# Editing a nanobody against a bacterial ABM domain-containing protein

The nanobody covers a surface where helices meet a strand on its target, a bacterial ABM domain-containing protein. Aromatic and aliphatic side chains lie here among charged and polar ones. Every structure and binding change described is a computer prediction, not an experimental observation.

Target sequence: MVVLVAHAHIKPESLPAYLELATAMLAPSQAEEPCITYEFFQHPTDPNHIVFVEEWTTRAGLQDHFEMPHFKEFVKATAALVESSNIRIYEVAGHEDL

Starting nanobody: QVQLQESGGGLVQAGGSLRLSCTTSGLISNIYTMSWFRQAPGEEREFVGAISLLSGKPDYADSVKGRFTISRDNAKNTFYLQMNSLKTEDTAVYYCAASRLVGAKYEEEYDYWGQGTQVTVSS

Modelled complex:
């Protein structure tokens, strides 16, 4: 299992357009077989700070996601809307629910 | 801003090998594709190959497939083009380029460009 955390800092004037595009990513990404969780959140005191939290069954499944048309279209549509971003992938040995 | 600097160009005999380097500096957090392009005199700039910074998956133009290999060294912020079995038709100025897009392949999809390095393949 892998966990992906992505931070994006959105240009202030572009936030409404970005949120619409990010919302449109949810359904097609959640429909991918290796997808366990696909969600994004807005920082409570910095509305231009968006965080994606994703869980994928395998690293290969996450790499397949990066090749999907909806992912490539999202990156293309948002490239000019984002000031900066980063992605961190965690390869996890296990998890438990409390 | 990202800045790109190519090096390693020169004169080589046909059948020989050459390795180009592209050093990146500045903020690279939004860059998802790194690429090599080339331009021969009087011709359009053409795609040579690219690598995804997300998946590590390479893509090559048909004319160089099997002869050229793209790689990177994250510790040195360096991106390489290994050119083997060189032909006179490989003679060109080679450019390193960086894109905010995934799978960028066309010249207009690249946001940052190096100044170019000359490769000359003699018969």
């Amino acid at each position: 299992m892998v966990v992906l955390v992505a931070h994006a800092h959105i240009k202030p004037e572009s936030l409404p357009a970005y949120l619409e595009l990010a919302t449109a990513m949810l359904a097609p990404s959640q429909a991918e077989e290796p997808c366990i969780t696909y969600e994004f959140f807005q920082h409570p005191t910095d509305p231009n700070h968006i965080v994606f939290v994703e869980e994928w069954t395998t690293r290969a499944g996450l790499q397949d996601h990066f090749e999907m048309p909806h992912f490539k279209e999202f990156v293309k549509a948002t490239a000019a809307l984002v000031e900066s971003s980063n992605i961190r992938i965690y390869e996890v040995a296990g998890h438990e629910d409390l | 801003q990202v800045q790109l600097q190519e090096s390693g160009g020169g004169l080589v005999q046909a059948g020989g090998s050459l390795r180009l380097s592209c050093t990146t500096s500045g903020l690279i957090s939004n860059i998802y594709t790194m690429s090599w392009f080339r331009q021969a005199p009087g011709e359009e700039r053409e795609f040579v190959g690219a690598i995804s910074l997300l998946s590590g998956k390479p893509d090559y133009a048909d004319s160089v497939k099997g002869r050229f290999t793209i790689s990177r060294d994250n510790a040195k912020n360096t991106f390489y083009l290994q050119m083997n079995s060189l032909k006179t038709e490989d003679t060109a100025v080679y450019y390193c380029a960086a894109s905010r897009l995934v799978g960028a392949k066309y010249e207009e999809e690249y946001d940052y460009w190096g100044q170019g390095t000359q490769v000359t393949v003699s018969s």

Residues are numbered sequentially along each chain, with no antibody numbering scheme. At the start, the binder's CDR1 loop reaches the target's Val75 and strand residue Ser85. CDR2 meets the target's helical Gln63, Phe66 and Phe71, and CDR3 rests against its Lys72, Val75 and Lys76. All edits are to the binder, and each variant is built on and compared with the template, the best design so far.

## Arg100Tyr and Leu101Met

In CDR3, Arg100 grazes the target's Val75 and Ala79, while Leu101 rests against its Lys76. Could Arg100Tyr with Leu101Met cost the binder some of its grip?

Yes, the predicted grip loosens greatly, and no reliable bound arrangement emerges. A rigid ring may fit poorly, or flexible methionine may pack less well than leucine, but the two effects cannot be separated.

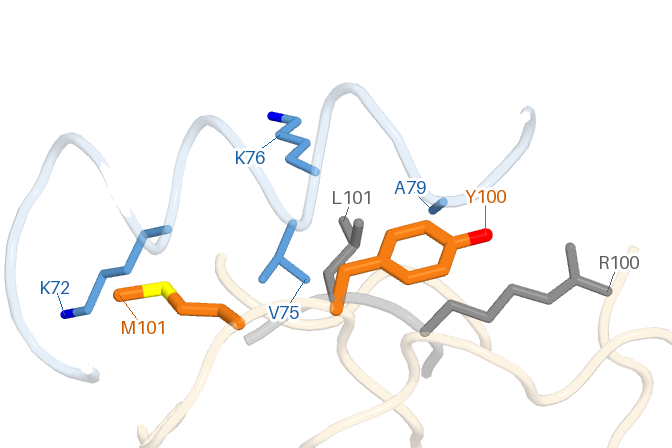
Arg100Tyr and Leu101Met near the target's Lys72, Val75, Lys76 and Ala79, with old side chains gray, new ones orange and target residues blue. These views use one predicted model apiece and draw its polar contacts as dashes; some don't hold up in repeat predictions, and the text doesn't count them.

## Gly56Arg

Gly56 in CDR2 has no lasting contact with the target. Is there any binding benefit from Gly56Arg?

Yes, a predicted benefit, and this variant becomes the template. The contacts do not explain it: the new arginine lies near the target's Arg59, where like charges should repel.

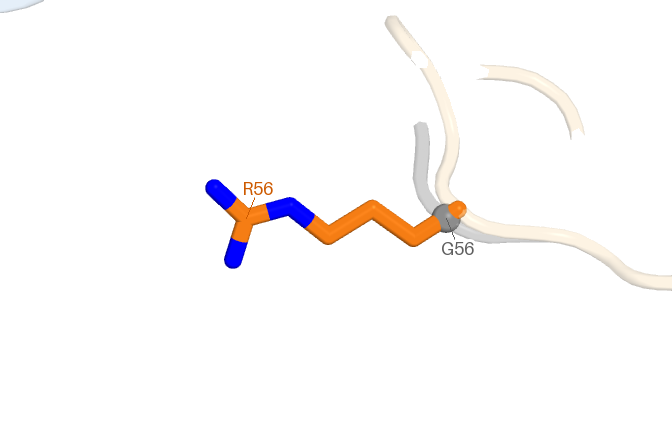
Gly56Arg, with no target residue near enough to be drawn.

## Asn30Val and Val102Leu

Asn30 in CDR1 skims the target from Val82 to Ser85. Val102 in CDR3 nestles against the target's Phe71, Lys72 and Val75. Is Asn30Val with Val102Leu an upgrade?

No, a large predicted downgrade, with no dependable placement on the target. Leucine stays hydrophobic but may be too long for valine's niche, though losing polar Asn30 could also be responsible.

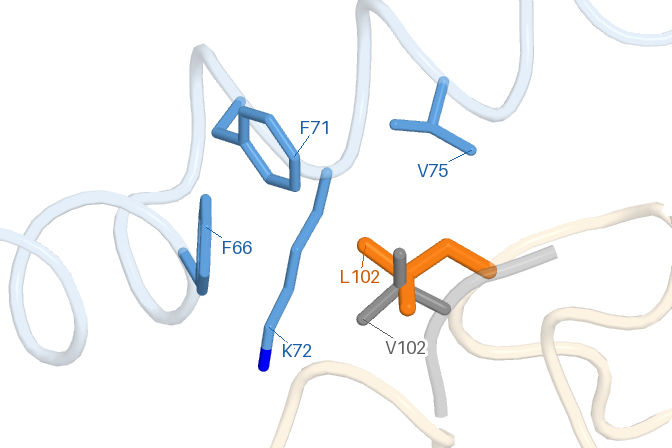
Val102Leu beside the target's Phe66, Phe71, Lys72 and Val75.

## Ser29Trp and Arg100Phe

Ser29 in CDR1 lies against the target's Ser85 and hydrogen-bonds to its backbone. In this template, Arg100 bonds to the backbone of the target's Ala79. Is binding gained or reduced with Ser29Trp and Arg100Phe?

Sharply reduced, in the prediction, and the complex becomes uncertain. Both edits replace a hydrogen-bonding side chain with a bulky aromatic one, and either could upset the fit.

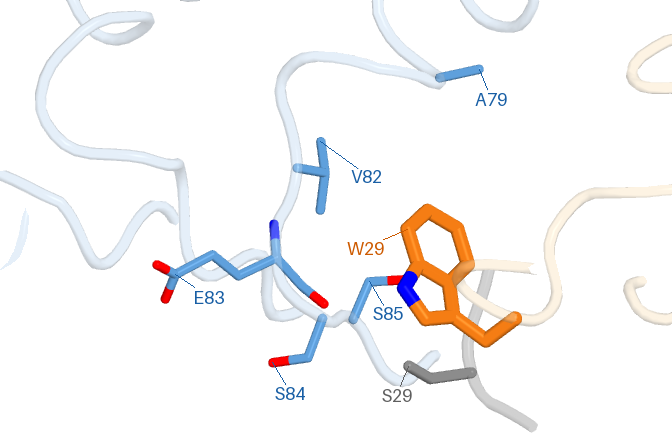
Ser29Trp with the target's Ala79 and Val82 through Ser85.

## Ser29Leu

Here the binder's Ser29, bonded to the backbone of the target's Ser85, changes alone. Does Ser29Leu leave binding intact?

No, it severely impairs predicted binding, leaving no trustworthy complex. Leucine is larger and has no hydroxyl, which suggests that a small polar residue suits this spot beside the strand.

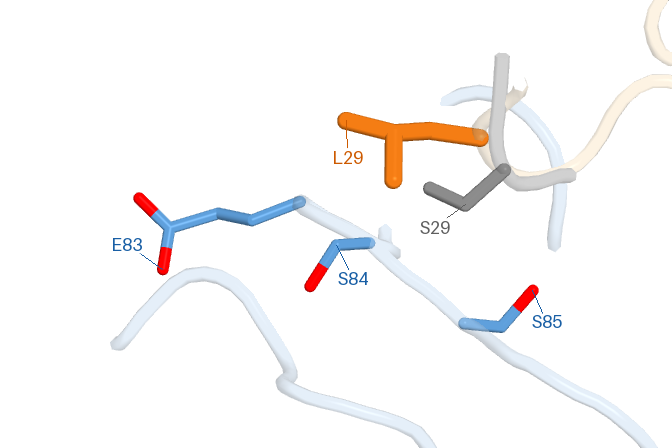
Ser29Leu next to the target's Glu83, Ser84 and Ser85.

## Ser52Asn

Ser52 in CDR2 makes no consistent contact with the target. Could Ser52Asn weaken the binder's hold?

No, the modelled hold tightens, and the edit joins Arg56 in the template. Asn52 hydrogen-bonds to the target's Glu67 and to the backbone of its Phe66. The longer amide side chain probably bridges a gap that serine cannot.

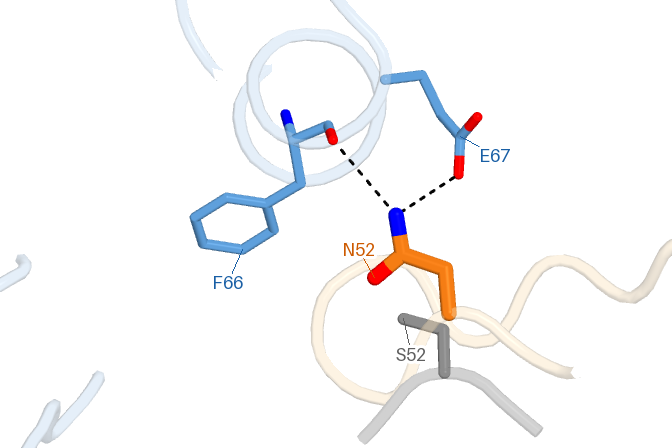
Ser52Asn with the target's Phe66 and Glu67.

## Pro58Ile

Pro58 in CDR2 does not steadily touch the target. Does Pro58Ile bring any binding benefit?

The prediction shows no real benefit or harm, so the template keeps proline. Ile58 finds no lasting contact either, which may explain the tolerance. The binder's Asn52 loses its bond to the target's Phe66 backbone, at no evident net cost.

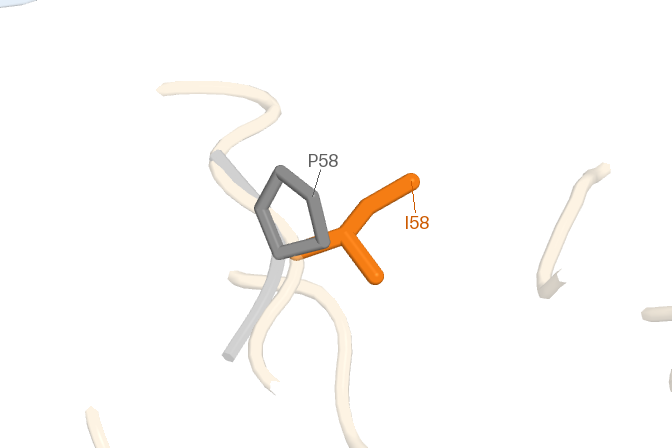
Pro58Ile, with no target residue within drawing range.

## Tyr32Leu and Arg56Leu

Tyr32 in CDR1 leans on the target's Val75 and hydrogen-bonds to its Ser85, while Arg56 sits near the target's Arg59. Do Tyr32Leu and Arg56Leu amount to an upgrade?

No, they are a steep computed downgrade. Leu32 keeps the Val75 contact but loses the hydrogen bond, and Leu56 only brushes the target's Gln63. The missing bond is a plausible cause, but the previously helpful arginine is gone too.

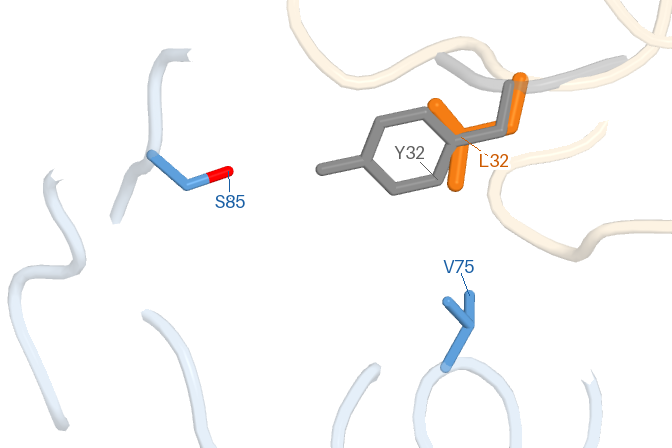
Tyr32Leu with the target's Val75 and Ser85.

## Lys57Pro

Lys57 in CDR2 lies against the target's Glu67. Does the binder gain or lose with Lys57Pro?

It loses a great deal of predicted binding and has no well-defined position on the target. Proline removes a positive charge beside an acidic residue and restricts the backbone, and either change could matter.

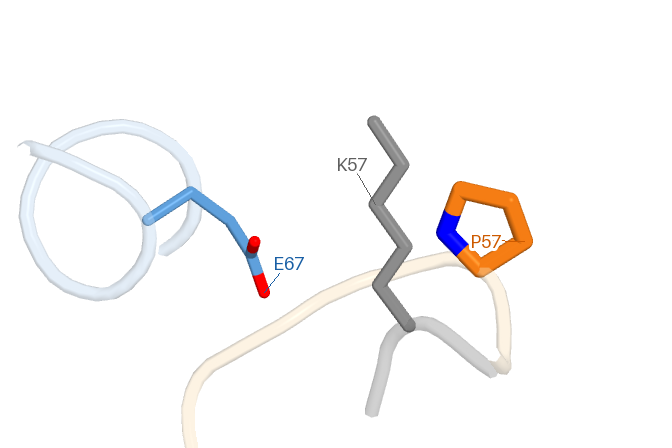
Lys57Pro by the target's Glu67, with the variant laid onto the earlier design's pose.

## Lys57Asn and Val102Glu

The binder's Lys57 contacts the target's Glu67, and Val102 sits against its Phe71, Lys72 and Val75. Does binding survive Lys57Asn with Val102Glu?

No, it is expected to suffer badly, and no convincing complex forms. Glutamate might seem a partner for Lys72, but it also brings charge against hydrophobic side chains. Shorter, neutral Asn57 may share the blame.

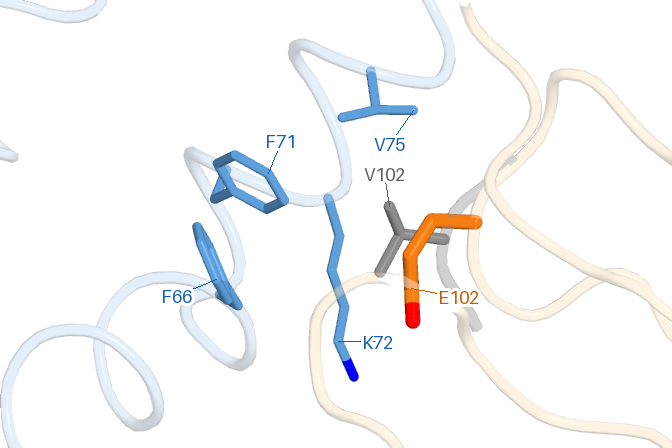
Val102Glu among the target's Phe66, Phe71, Lys72 and Val75.

## Leu54Ile

Leu54 in CDR2 fits against the target's Phe66, Phe71 and Ile87. Could Leu54Ile cost the binder some grip?

Yes, the computed grip loosens drastically, and the binder's placement becomes unreliable. Isoleucine matches leucine in size but branches closer to the backbone, so this hydrophobic patch appears to select for shape.

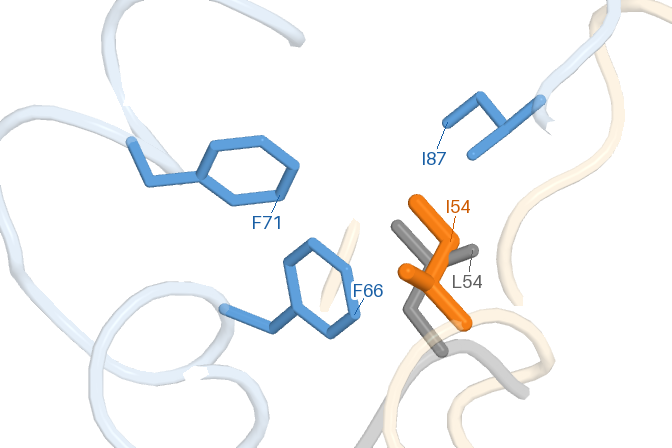
Leu54Ile against the target's Phe66, Phe71 and Ile87.

## Tyr32Arg

The binder's Tyr32 both contacts the target's Val75 and bonds to its Ser85. Is any benefit predicted from Tyr32Arg?

None. It is a liability. Arg32 still bonds to Ser85, and the binder's Asn30 gains a bond to the backbone of the target's Glu83, but the packing on Val75 disappears. Polar contacts apparently cannot replace what the ring supplies.

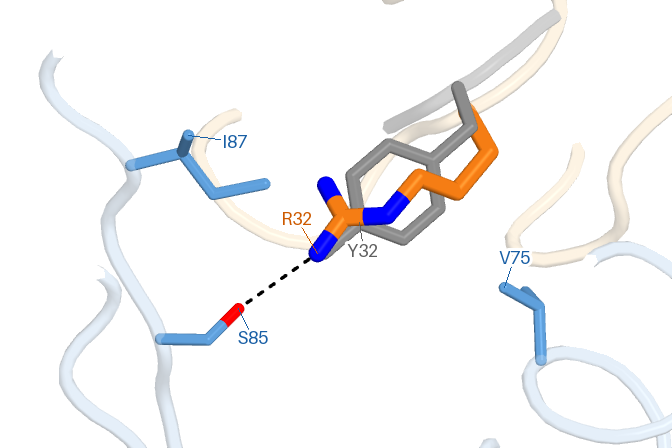
Tyr32Arg with the target's Val75, Ser85 and Ile87.

## Asn52Tyr

The binder's Asn52 hydrogen-bonds to the target's Glu67 and Phe66 backbone. Is Asn52Tyr an upgrade?

No, a major predicted downgrade, without a credible bound structure. Tyrosine can form hydrogen bonds, but its ring likely crowds the site and carries the hydroxyl past the partners asparagine reaches.

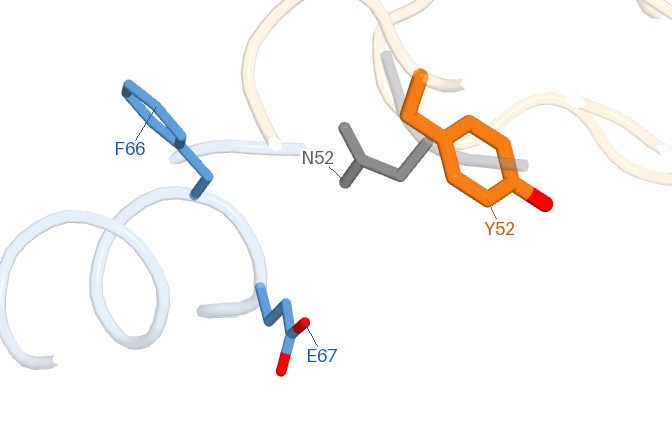
Asn52Tyr near the target's Phe66 and Glu67.

## Ser29Leu and Val102Gln

In this template, Ser29 only grazes the target's Ser85, while Val102 still meets its Phe71, Lys72 and Val75. Is binding gained or reduced with Ser29Leu and Val102Gln?

Greatly reduced, as modelled, with no clear way of docking. Polar glutamine may suit the site poorly, but Ser29Leu alone is very damaging in an earlier template, so this variant says little about position 102.

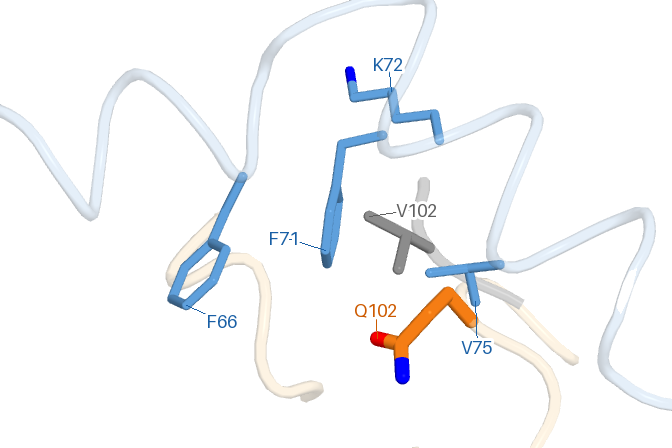
Val102Gln alongside the target's Phe66, Phe71, Lys72 and Val75.

## Ile28Thr and Arg100Asn

Ile28 in CDR1 has no stable target contact, and Arg100 here just brushes the target's Val75 and Ala79. Do Ile28Thr and Arg100Asn leave binding intact?

Yes, and they improve predicted binding, so both enter the template. Thr28 remains out of steady contact and Asn100 brushes the same residues as before. The contacts do not account for the gain, and neither edit can be credited alone.

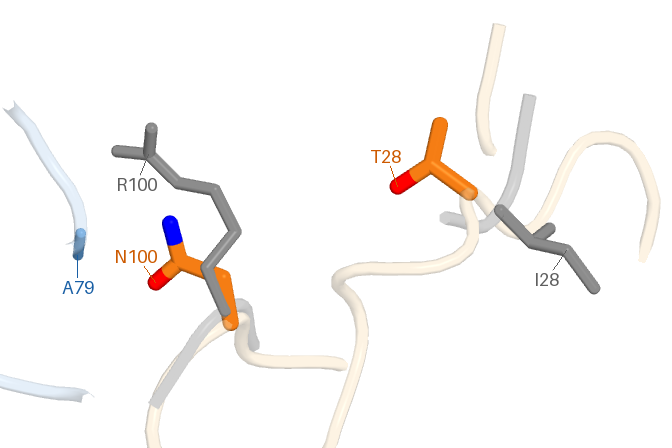
Arg100Asn and Ile28Thr, with the target's Ala79.

## Val102Gly

The binder's Val102 still rests on the target's Phe71, Lys72 and Val75. Could Val102Gly loosen the grip?

Yes, the predicted grip slackens greatly, and no secure placement remains. Glycine probably leaves a hydrophobic gap and a floppier loop. This lone edit gives the clearest evidence that the valine matters.

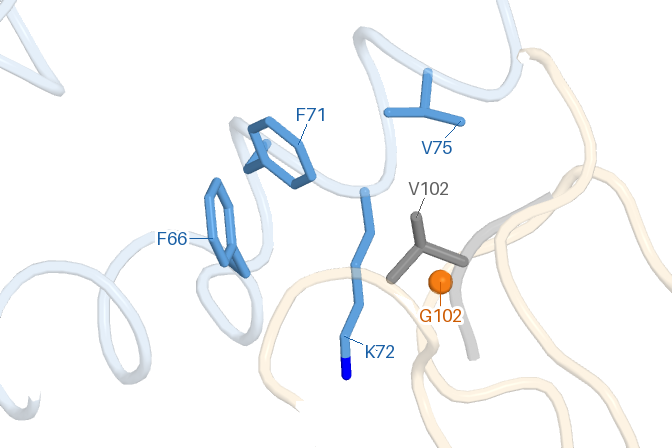
Val102Gly facing the target's Phe66, Phe71, Lys72 and Val75.

## Ser55Thr

Ser55 in CDR2 touches the target's Gln63 and Glu67, bonding to Glu67 and, through its own backbone, to Gln63. Is there any binding benefit from Ser55Thr?

None. It is a heavy predicted liability. Thr55 keeps its Gln63 interactions but trades Glu67 for packing on the target's Phe66. Elsewhere, the binder's Tyr32 and Asn52 lose their bonds to the target's Ser85 and Phe66 backbone, respectively, and Leu54 parts from the target's Ile87. One extra methyl group seems to shift the wider interface.

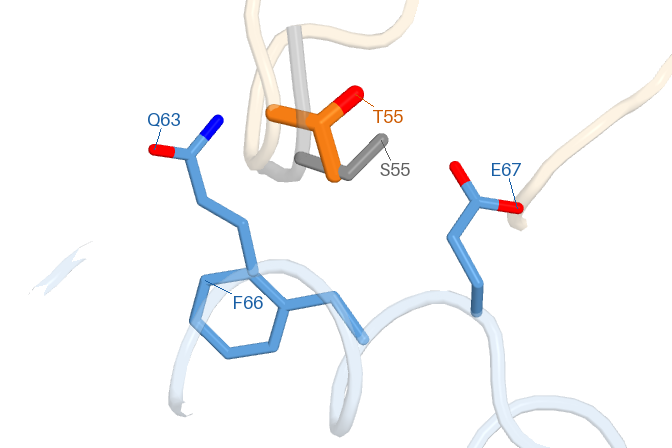
Ser55Thr with the target's Gln63, Phe66 and Glu67.

## Leu54Glu and Lys57Asn

The binder's Leu54 covers the target's Phe66, Phe71 and Ile87, and Lys57 adjoins its Glu67. Is Leu54Glu with Lys57Asn an upgrade?

No, a severe computed downgrade, with the bound arrangement left in doubt. Burying a carboxylate against hydrophobic residues is usually costly, though the loss of lysine may contribute as well.

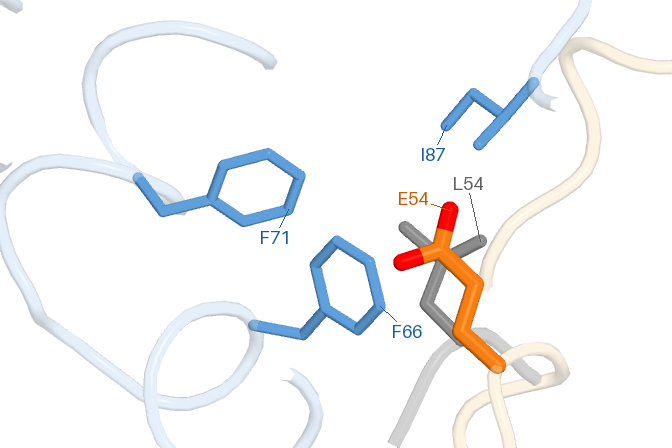
Leu54Glu by the target's Phe66, Phe71 and Ile87, with the variant laid onto the earlier design's pose.

## Ser29Gln and Tyr32Phe

The binder's Ser29 now bonds to the target's Ser85 backbone and touches its Asn86. Tyr32 contacts the target's Val75 and also bonds to Ser85. Is binding gained or reduced with Ser29Gln and Tyr32Phe?

Reduced, according to the prediction. Phe32 keeps the packing on Val75 but lacks a hydroxyl, and Gln29 only skims Ser85. Losing both bonds to the strand is the likely cause, though each edit's share is unknown.

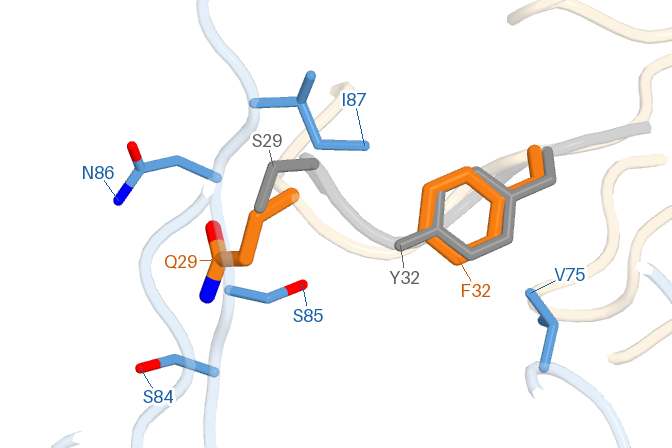
Tyr32Phe and Ser29Gln with the target's Val75, Ser84, Ser85, Asn86 and Ile87.

## What the target wants from a binder

The best design carries Ile28Thr, Ser52Asn, Gly56Arg and Arg100Asn. It is predicted to bind far better than the starting nanobody, with moderate confidence in the modelled interface.

Final nanobody: QVQLQESGGGLVQAGGSLRLSCTTSGLTSNIYTMSWFRQAPGEEREFVGAINLLSRKPDYADSVKGRFTISRDNAKNTFYLQMNSLKTEDTAVYYCAASNLVGAKYEEEYDYWGQGTQVTVSS

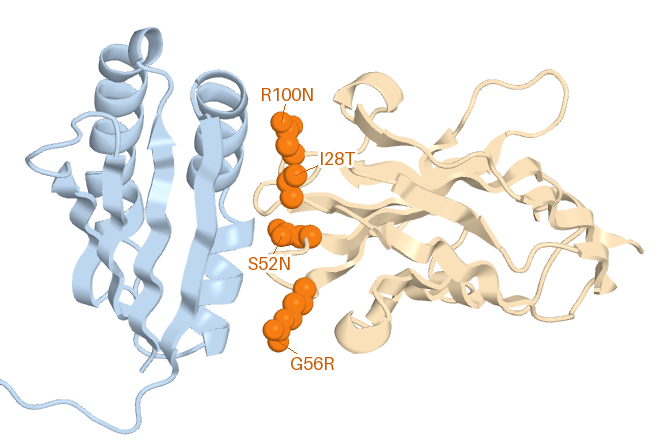
The whole final complex, with the target pale blue, the binder pale orange and side chains that differ from the start as orange spheres.

The predictions favor closely fitted hydrophobic side chains at two binder positions: Leu54 on the target's Phe66, Phe71 and Ile87, and Val102 on its Phe71, Lys72 and Val75. The binder's Leu101 adds packing on the target's Lys76, though it is never tested alone.

Around these, they favor polar groups of the right reach. At the target's Ser85, the binder does best with small Ser29 and with Tyr32, whose ring also covers the target's Val75. Around the target's Gln63, Phe66 and Glu67, it does best with Asn52, Ser55 and positively charged Lys57. The binder's Arg56 and the Thr28 and Asn100 pair are also favored, for reasons the contacts leave unexplained.

The predictions argue against bulk at binder positions 29 and 52, branching near the backbone at 54 and 55, proline at 57, and removing the side chain at 102. Charges at 54 and 102 also look unsuitable, though that evidence comes only from paired edits. On this surface, even a chemically similar replacement can cost much of the predicted binding.